Designing a nanobody against a bacterial phenylacetic acid degradation protein

Target, the phenylacetic acid degradation protein: MGTFKTVEEAAAFFKNDRFATENGVELVELDDEHALTRLVIEPRHRNAIGAVMGGAIFTLADLAISAHGTQLYKPVIGMDNNIHYLSGAKGDVLYAKSRCLKNGRTTIILEAEVTDDTGRLLAVMTGTAFKLKPAD

Starting nanobody, numbered sequentially along the chain: QVQLQESGGGLVQPGGSLRLSCAASGSIVKPDVMGWYRQVPGKERELVATISSAGKPYFADSARGRFTISRGNAKNTVYLQMNNLKPEDTAVYYCWSLLLSRSVSTTWGQGTQVTVSS

Modelled complex:
């Protein structure tokens, strides 16, 4: 049984990830099989040449991976994230969808794919969640 | 391959209501997100509302509080209930879907006209 019973419970927990949530990243779905996050693009997400900032894309994917990792084991901490930026965004809404590649004894390896609402694949992130010892 | 069929557009007076429907077909697994965009001639298509496969809605500021979105559980159908319509809601409304499987895909409907005029 996963950490959160509903996506609303998870969203309340991750509301305190204020860097993500105050910049418009929202957790939309969460279960043991995936997380889905969404970002509606605003001018503040664009760089000086009008392209969507890599950091915004990173943050969107990172919340998906972090929420999914926490769903599978609590507590966890992010150990690494690696992102490949594949294409620039053409749409105005971005989504990141995660999947678990391996839920191991001490680590969870996850992937998130970032797309826009035109269906364009923008980025792929792999990440490692490290399983922490439960509090006594 | 998902195919989308919209219905429910028409002419309505200010303050009136319309309900748009979108049926998804094509034997594909349910889309991860479905929703509605609208377009006024000469302007860019804009988001109105979305709903995830788990039923979580999102509304653009122009729609929040006046519109609701829902899914039919037995069918891949999405409804947009539009209340207290204003002339600025006049547009072609497009159903949209996004499938985030091994191959990302989007599908757009053909559009249905909504006209709010006295």
């Amino acid at each position: 049984m996963g950490t959160f019973k509903t996506v609303e419970e998870a969203a309340a927990f991750f509301k305190n990830d204020r860097f993500a949530t105050e910049n418009g990243v929202e957790l939309v779905e969460l279960d043991d099989e995936h997380a889905l996050t969404r970002l509606v693009i605003e001018p503040r997400h664009r760089n000086a040449i009008g392209a969507v900032m890599g950091g915004a894309i990173f943050t969107l994917a990172d919340l998906a991976i972090s929420a999914h990792g926490t769903q599978l084991y609590k507590p966890v901490i992010g150990m690494d994230n690696n992102i490949h930026y594949l294409s620039g965004a053409k749409g105005d809404v971005l989504y990141a969808k995660s999947r678990c590649l391996k839920n191991g004894r001490t680590t969870i390896i996850l992937e998130a794919e970032v797309t826009d609402d035109t269906g364009r694949l923008l980025a792929v992130m792999t990440g490692t969640a490290f399983k922490l010892k439960p509090a006594d | 391959q998902v195919q989308l069929q919209e219905s429910g557009g028409g002419l309505v007076q200010p303050g009136g209501s319309l309900r748009l429907s979108c049926a998804a077909s094509g034997s594909i697994v349910k889309p991860d997100v479905m929703g509605w965009y609208r377009q006024v001639p000469g302007k860019e298509r804009e988001l109105v509302a979305t709903i995830s496969s788990a039923g979580k809605p999102y509304f653009a500021d122009s729609a929040r509080g006046r519109f609701t979105i829902s899914r039919g559980n037995a069918k891949n159908t999405v409804y947009l209930q539009m209340n207290n319509l204003k002339p600025e809601d006049t547009a072609v409304y497009y159903c949209w879907s996004l499938l985030l499987s091994r191959s990302v895909s989007t599908t757009w409907g053909q559009g249905t006209q909504v006209t709010v005029s006295s």

Every structure and effect reported here was computed, and none was measured.

1. Within the binder, the combination of Thr50Ser, Ser53Thr, Leu98Ala and Ser101Asn greatly decreased predicted affinity. No reliable binding pose emerged. In the starting design, Ser53 in CDR2 had hydrogen bonded to target Glu29, and Leu98 in CDR3 had packed against target Tyr95. Shortening that leucine may have left a gap beside the ring, but the mutations could not be judged separately.

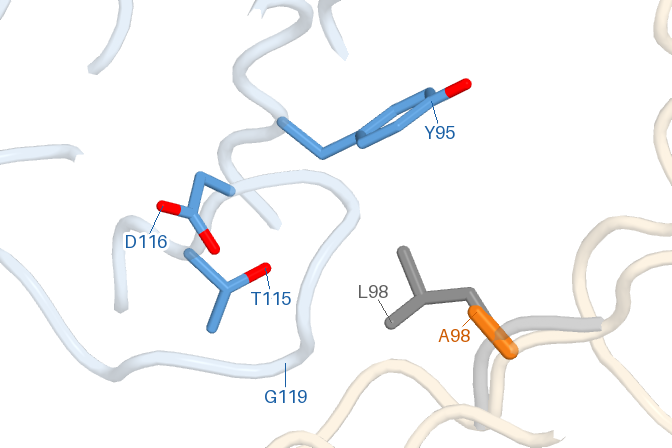
Leu98Ala, overlaid on the parent's pose near target Tyr95 and Thr115, with the old side chain gray, the new one orange and target residues blue. Each close-up shows one of several predicted models, with close polar atoms joined by dashes; a bond that most other predictions lack is treated as absent in the text.

2. Predicted binding by the Ala54Gly mutant surpassed that of the parent sequence. This CDR2 residue kept its backbone hydrogen bond to target Glu29 but no longer packed against it. Binder Ser53 lost its hydrogen bonds to that glutamate, while binder Asp32 escaped its like charge and Thr106 gained contact with target Gly119. Glycine may have let the loop settle more comfortably, and the mutant became the parent sequence.

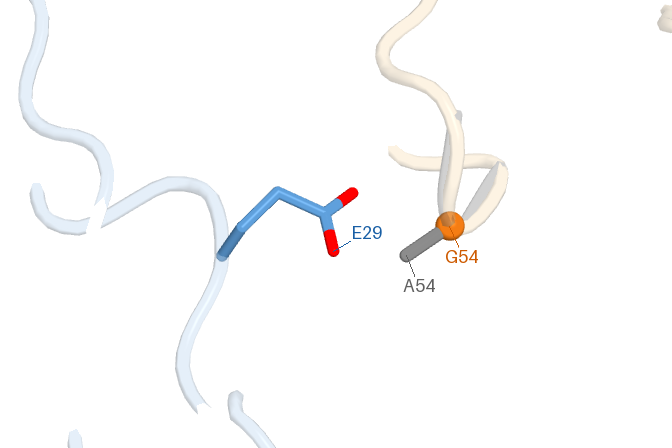
Ala54Gly beside target Glu29.

3. The computed affinity of the mutant carrying Thr50Phe, Ser52His, Gly55Asn and Val104Thr, set against the parent sequence, came out far behind. Its position on the target was uncertain. Binder Ser52 had hydrogen bonded to target Glu29, and Val104 had rested on target Thr115 and Gly119. Enlarging several small CDR2 residues at once may have crowded the interface.

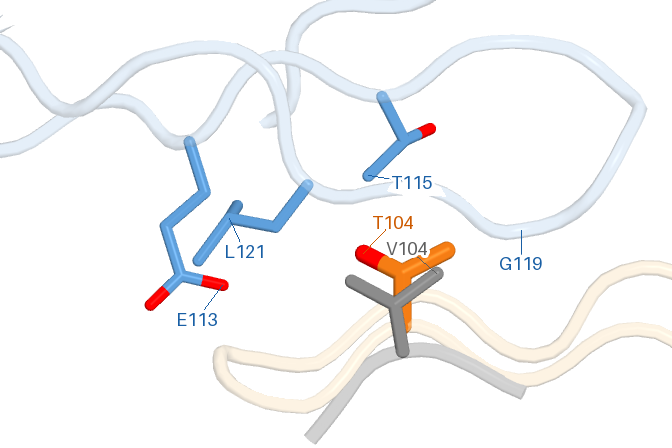
Val104Thr, overlaid on the parent's pose near target Thr115, Gly119 and Leu121.

4. Together, Tyr58Trp, Leu100Asp, Val104Thr and Thr106Met sharply lowered predicted affinity and left no dependable pose. All the replaced residues had touched the target. Leu100 in CDR3 had lain against target Tyr95, Lys97 and Thr115, where a carboxylate would probably be costly to bury, although this mutant did not isolate that effect.

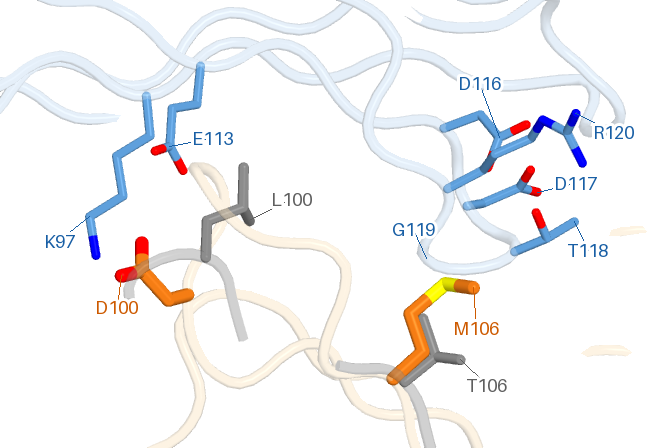
Leu100Asp and Thr106Met, overlaid on the parent's pose near target Lys97, Thr118 and Gly119.

5. Modelled binding by the Pro57Glu mutant resembled that of the parent sequence. The CDR2 proline had made no steady contact, and the glutamate only grazed target Arg38. Binder Ser53 regained its hydrogen bonds to target Glu29, while Lys56 lost its bond to the backbone of target Leu27. These shifts may have offset each other, and the mutation was not kept.

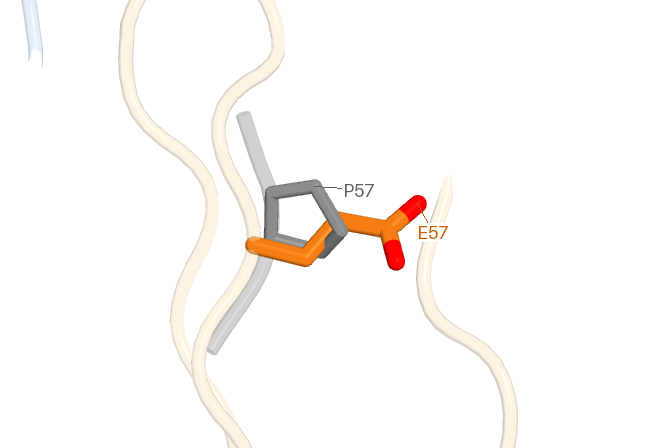
Pro57Glu, with no target residue near enough to be drawn.

6. The predicted affinity of the mutant combining Asp32Asn, Val33Leu, Ser52Leu and Thr106Val fell far behind that of the parent sequence. It could not be placed with confidence. Asparagine could not preserve the salt bridge from CDR1 Asp32 to target Lys97. Nor could leucine and valine supply the hydroxyls of Ser52 and Thr106, which had hydrogen bonded to target Glu29 and the backbone of target Thr118, respectively. Any of these losses could have contributed.

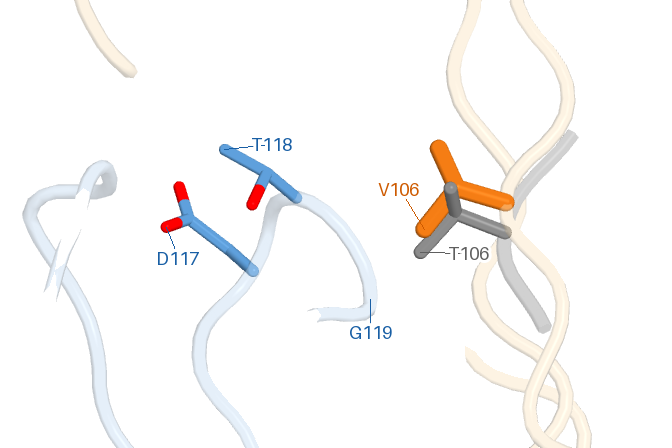
Thr106Val near target Asp117, Thr118 and Gly119.

7. Introducing Ser53Gly, Gly54Ser, Tyr58Arg and Ser101Arg greatly reduced the binder's computed affinity. No convincing pose was found. Tyr58 in CDR2 had packed on target Arg38 and Val40, so arginine there would face a like charge. The mutant also gave up the glycine favored at position 54, leaving more than one plausible cause.

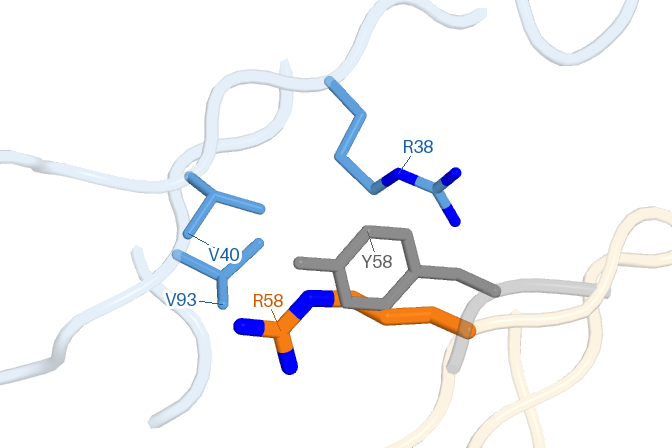
Tyr58Arg near target Arg38, Val40 and Val93.

8. Predicted binding by the mutant with Thr50Leu, Ser52Asp, Gly55Pro and Leu98Asn trailed far behind that of the parent sequence. Its pose was unresolved. Aspartate at position 52 would confront target Glu29 with another negative charge, proline would constrain CDR2, and asparagine would offer target Tyr95 a polar partner in place of leucine. Their individual effects remained unknown.

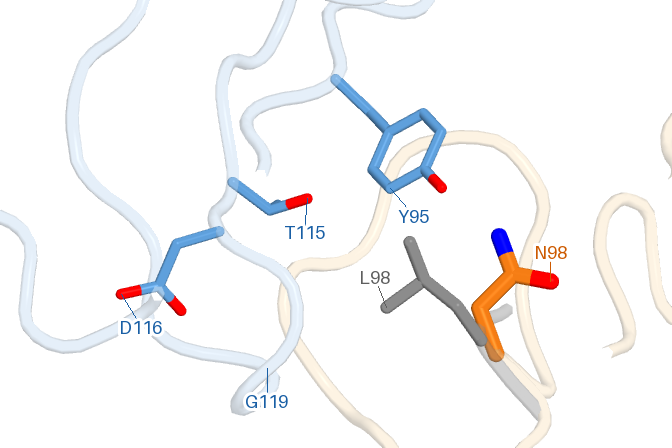
Leu98Asn, overlaid on the parent's pose near target Tyr95 and Thr115.

9. With Asp32Trp, Thr50Leu, Ser52Tyr and Lys56Ile, modelled affinity came out far below that of the parent sequence. The complex had no trustworthy arrangement. The mutations removed the charges that paired binder Asp32 with target Lys97 and binder Lys56 with target Glu26. They also brought large rings to positions 32 and 52, so both lost attraction and crowding were possible.

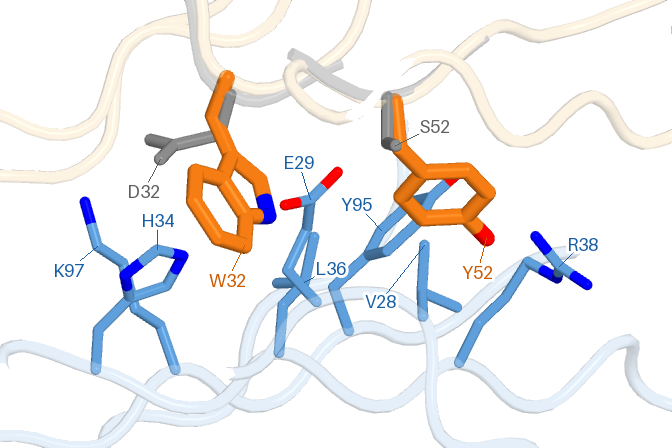
Ser52Tyr and Asp32Trp, overlaid on the parent's pose near target Glu29, Tyr95 and Lys97.

10. The Ser53Asn mutation did not appreciably alter predicted affinity. The CDR2 serine had only brushed target Glu29, whereas the asparagine hydrogen bonded to it through the backbone. An added bond at this position was evidently not enough to help, and the parent sequence was retained.

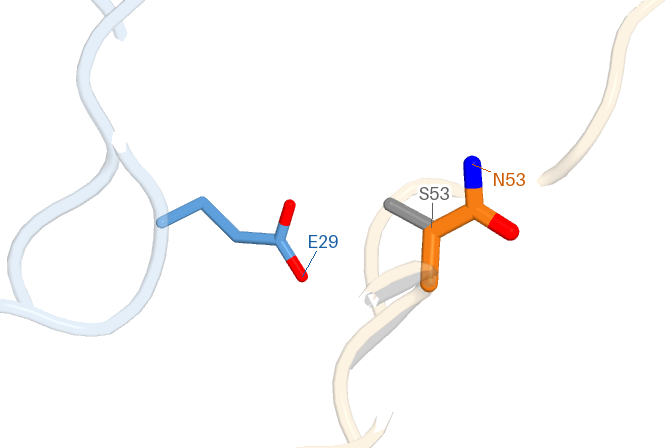
Ser53Asn beside target Glu29.

11. Computed binding by the Leu100Ile mutant exceeded that of the parent sequence. Isoleucine preserved the backbone hydrogen bond to target Lys97 and the packing on Lys97 and Thr115, while trading target Tyr95 for Glu113. Nearby, binder Leu98 reached target Thr115, Arg102 formed a backbone hydrogen bond to target Glu113, and Val104 reached target Leu121. Branching closer to the backbone may have seated CDR3 better on the target's strands. This mutant became the parent sequence.

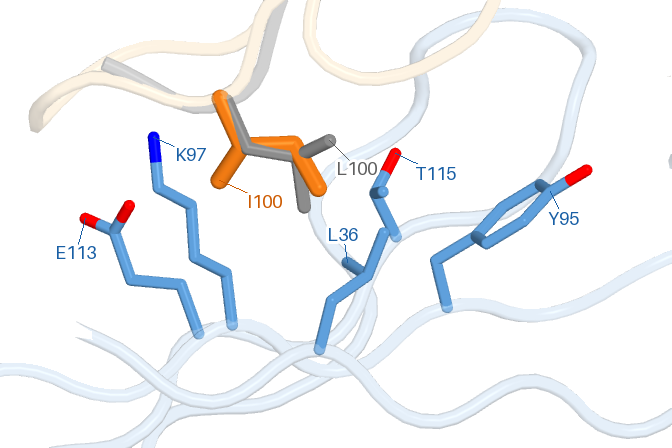
Leu100Ile among target Tyr95, Lys97, Glu113 and Thr115.

12. The predicted affinity of the Asp32Tyr mutant, set against the parent sequence, came out far behind. The tyrosine packed on target Leu36, but the salt bridge to target Lys97 disappeared. Binder Ile100 also lost its backbone hydrogen bond to that lysine, and both Ile100 and Leu98 lost their packing on target Thr115. This single mutation suggested that the CDR1 charge pair also helped hold CDR3 in place.

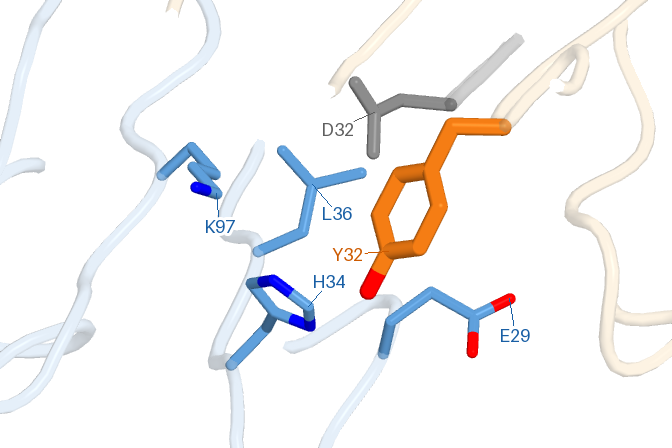
Asp32Tyr near target Leu36 and Lys97.

13. The combination of Val29Asp, Ser53Arg, Tyr58Leu and Thr106Ala increased predicted affinity. Leu58 kept the tyrosine's contacts with target Arg38 and Val40 and added Val93, a plausible fit for an aliphatic side chain. Arg53 made a backbone hydrogen bond to target Glu29, though its charge lay near target Lys97. Ala106 still packed on target Thr118, and binder position 29 remained without steady contact. No mutation could be credited alone, and all were carried into the new parent sequence.

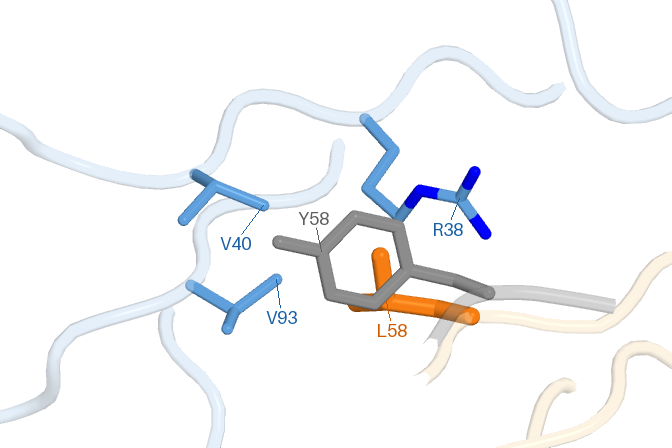
Tyr58Leu near target Arg38, Val40 and Val93.

14. Modelled binding by the Ile100His mutant fell far short of that of the parent sequence. No credible pose remained. The isoleucine had packed on target Tyr95 and Lys97 and hydrogen bonded to Lys97 through its backbone. A flat, polar ring probably fitted poorly in a site that had accepted both leucine and isoleucine.

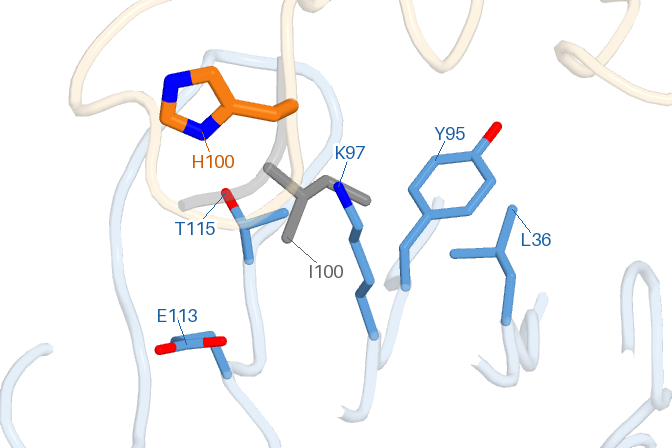
Ile100His, overlaid on the parent's pose near target Tyr95, Lys97 and Thr115.

15. The computed affinity of the Ser101Val mutant came out far below that of the parent sequence. Both residues made only glancing contact with target Glu113, and the only packing lost was between binder Val104 and target Leu121. The contacts did not explain so large an effect, although the shape of CDR3 may depend on this serine.

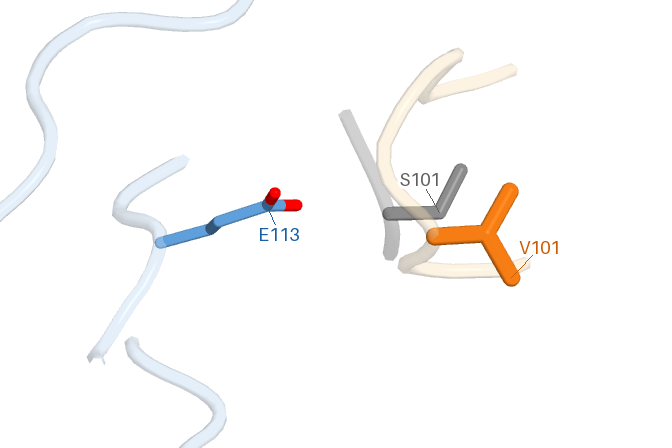
Ser101Val beside target Glu113.

16. The Leu58Gly mutation decreased predicted affinity. Without a side chain, this CDR2 position lost its packing on target Arg38, Val40 and Val93, and binder Ile100 and Val104 lost contacts as well. A new hydrogen bond from binder Thr50 to target Arg38 apparently could not compensate for uncovering the nonpolar patch.

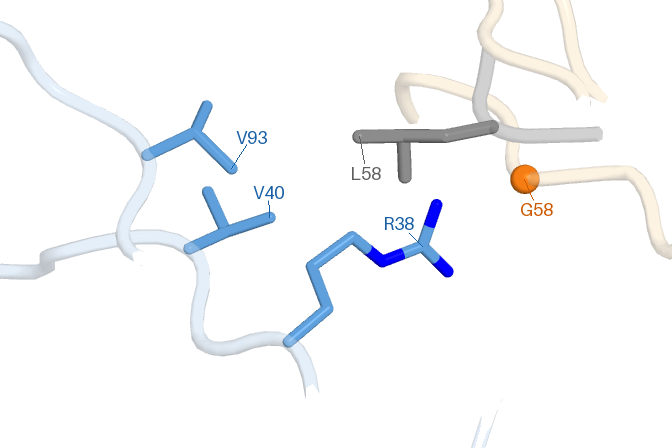
Leu58Gly near target Arg38, Val40 and Val93.

17. Predicted binding by the Leu58Arg mutant trailed that of the parent sequence. Arginine still packed on target Arg38 and Val40, but it missed Val93 and put a positive charge beside Arg38. Binder Lys56 regained a salt bridge to target Glu26, without reversing the loss. Taken with the glycine mutant, this suggested that position 58 needed both bulk and nonpolar character.

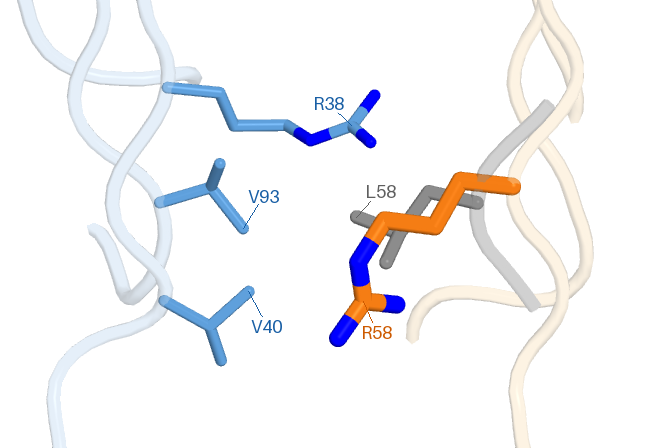
Leu58Arg near target Arg38, Val40 and Val93.

18. The modelled affinity of the mutant with Lys30Ile, Arg102Gly, Val104Thr and Ser105Lys came out about even with that of the parent sequence. Gly102 made a backbone hydrogen bond to target Glu113, giving up the arginine's salt bridges to target Glu111 and Glu113 but also its repulsion from target Arg99. Thr104 kept contact with target Thr115 and Gly119 while losing Arg120 and Leu121. Binder positions 30 and 105 made no steady contact. Gains and losses may have cancelled, and the mutations were not kept.

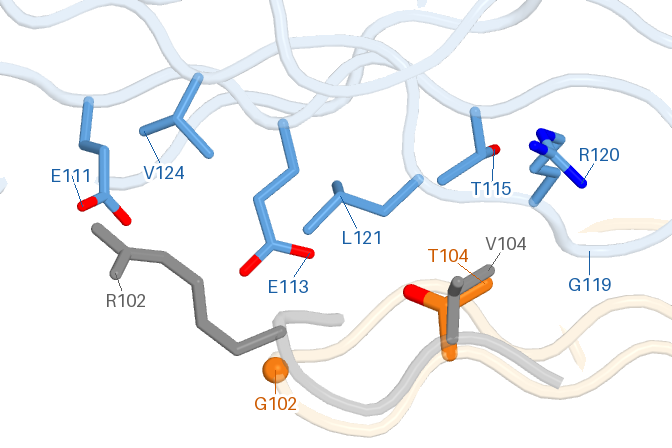
Val104Thr and Arg102Gly near target Glu111, Glu113, Thr115 and Leu121.

The best design overall was mutant 13, which carried Val29Asp, Ser53Arg, Ala54Gly, Tyr58Leu, Leu100Ile and Thr106Ala. It was predicted to bind far better than the starting nanobody, with a confidently modelled interface.

Final sequence: QVQLQESGGGLVQPGGSLRLSCAASGSIDKPDVMGWYRQVPGKERELVATISRGGKPLFADSARGRFTISRGNAKNTVYLQMNNLKPEDTAVYYCWSLLISRSVSATWGQGTQVTVSS

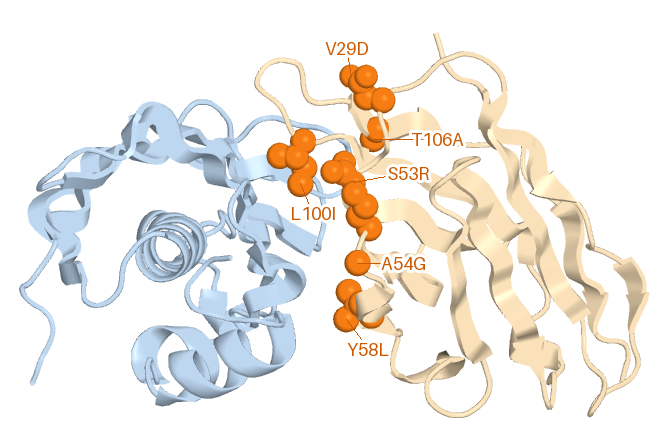
The final complex, with the target pale blue, the binder pale orange and side chains that differ from the start shown as orange spheres.

The predictions favored a binder that covered the target's exposed strands with nonpolar side chains and met nearby charges with suitable partners. The clearest preferences were for aspartate at binder position 32, paired with target Lys97; isoleucine at 100, against target Tyr95 and Lys97; and a nonpolar residue such as leucine at 58, over target Arg38, Val40 and Val93. Glycine was favored over alanine at 54, beside target Glu29, and serine over valine at 101.

Other contacts persisted but were never tested singly. Binder Val33, Trp96 and Leu98 packed on target Tyr95, framework Tyr37 and Trp96 hydrogen bonded to target Asp117, and Ser52 bonded to target Glu29. Binder positions 53 and 57 tolerated some change, as did 102 and 104 when mutated together. The predictions argued against tyrosine at 32, histidine at 100, glycine or arginine at 58, and combinations that changed the size or polarity of several central contact residues at once.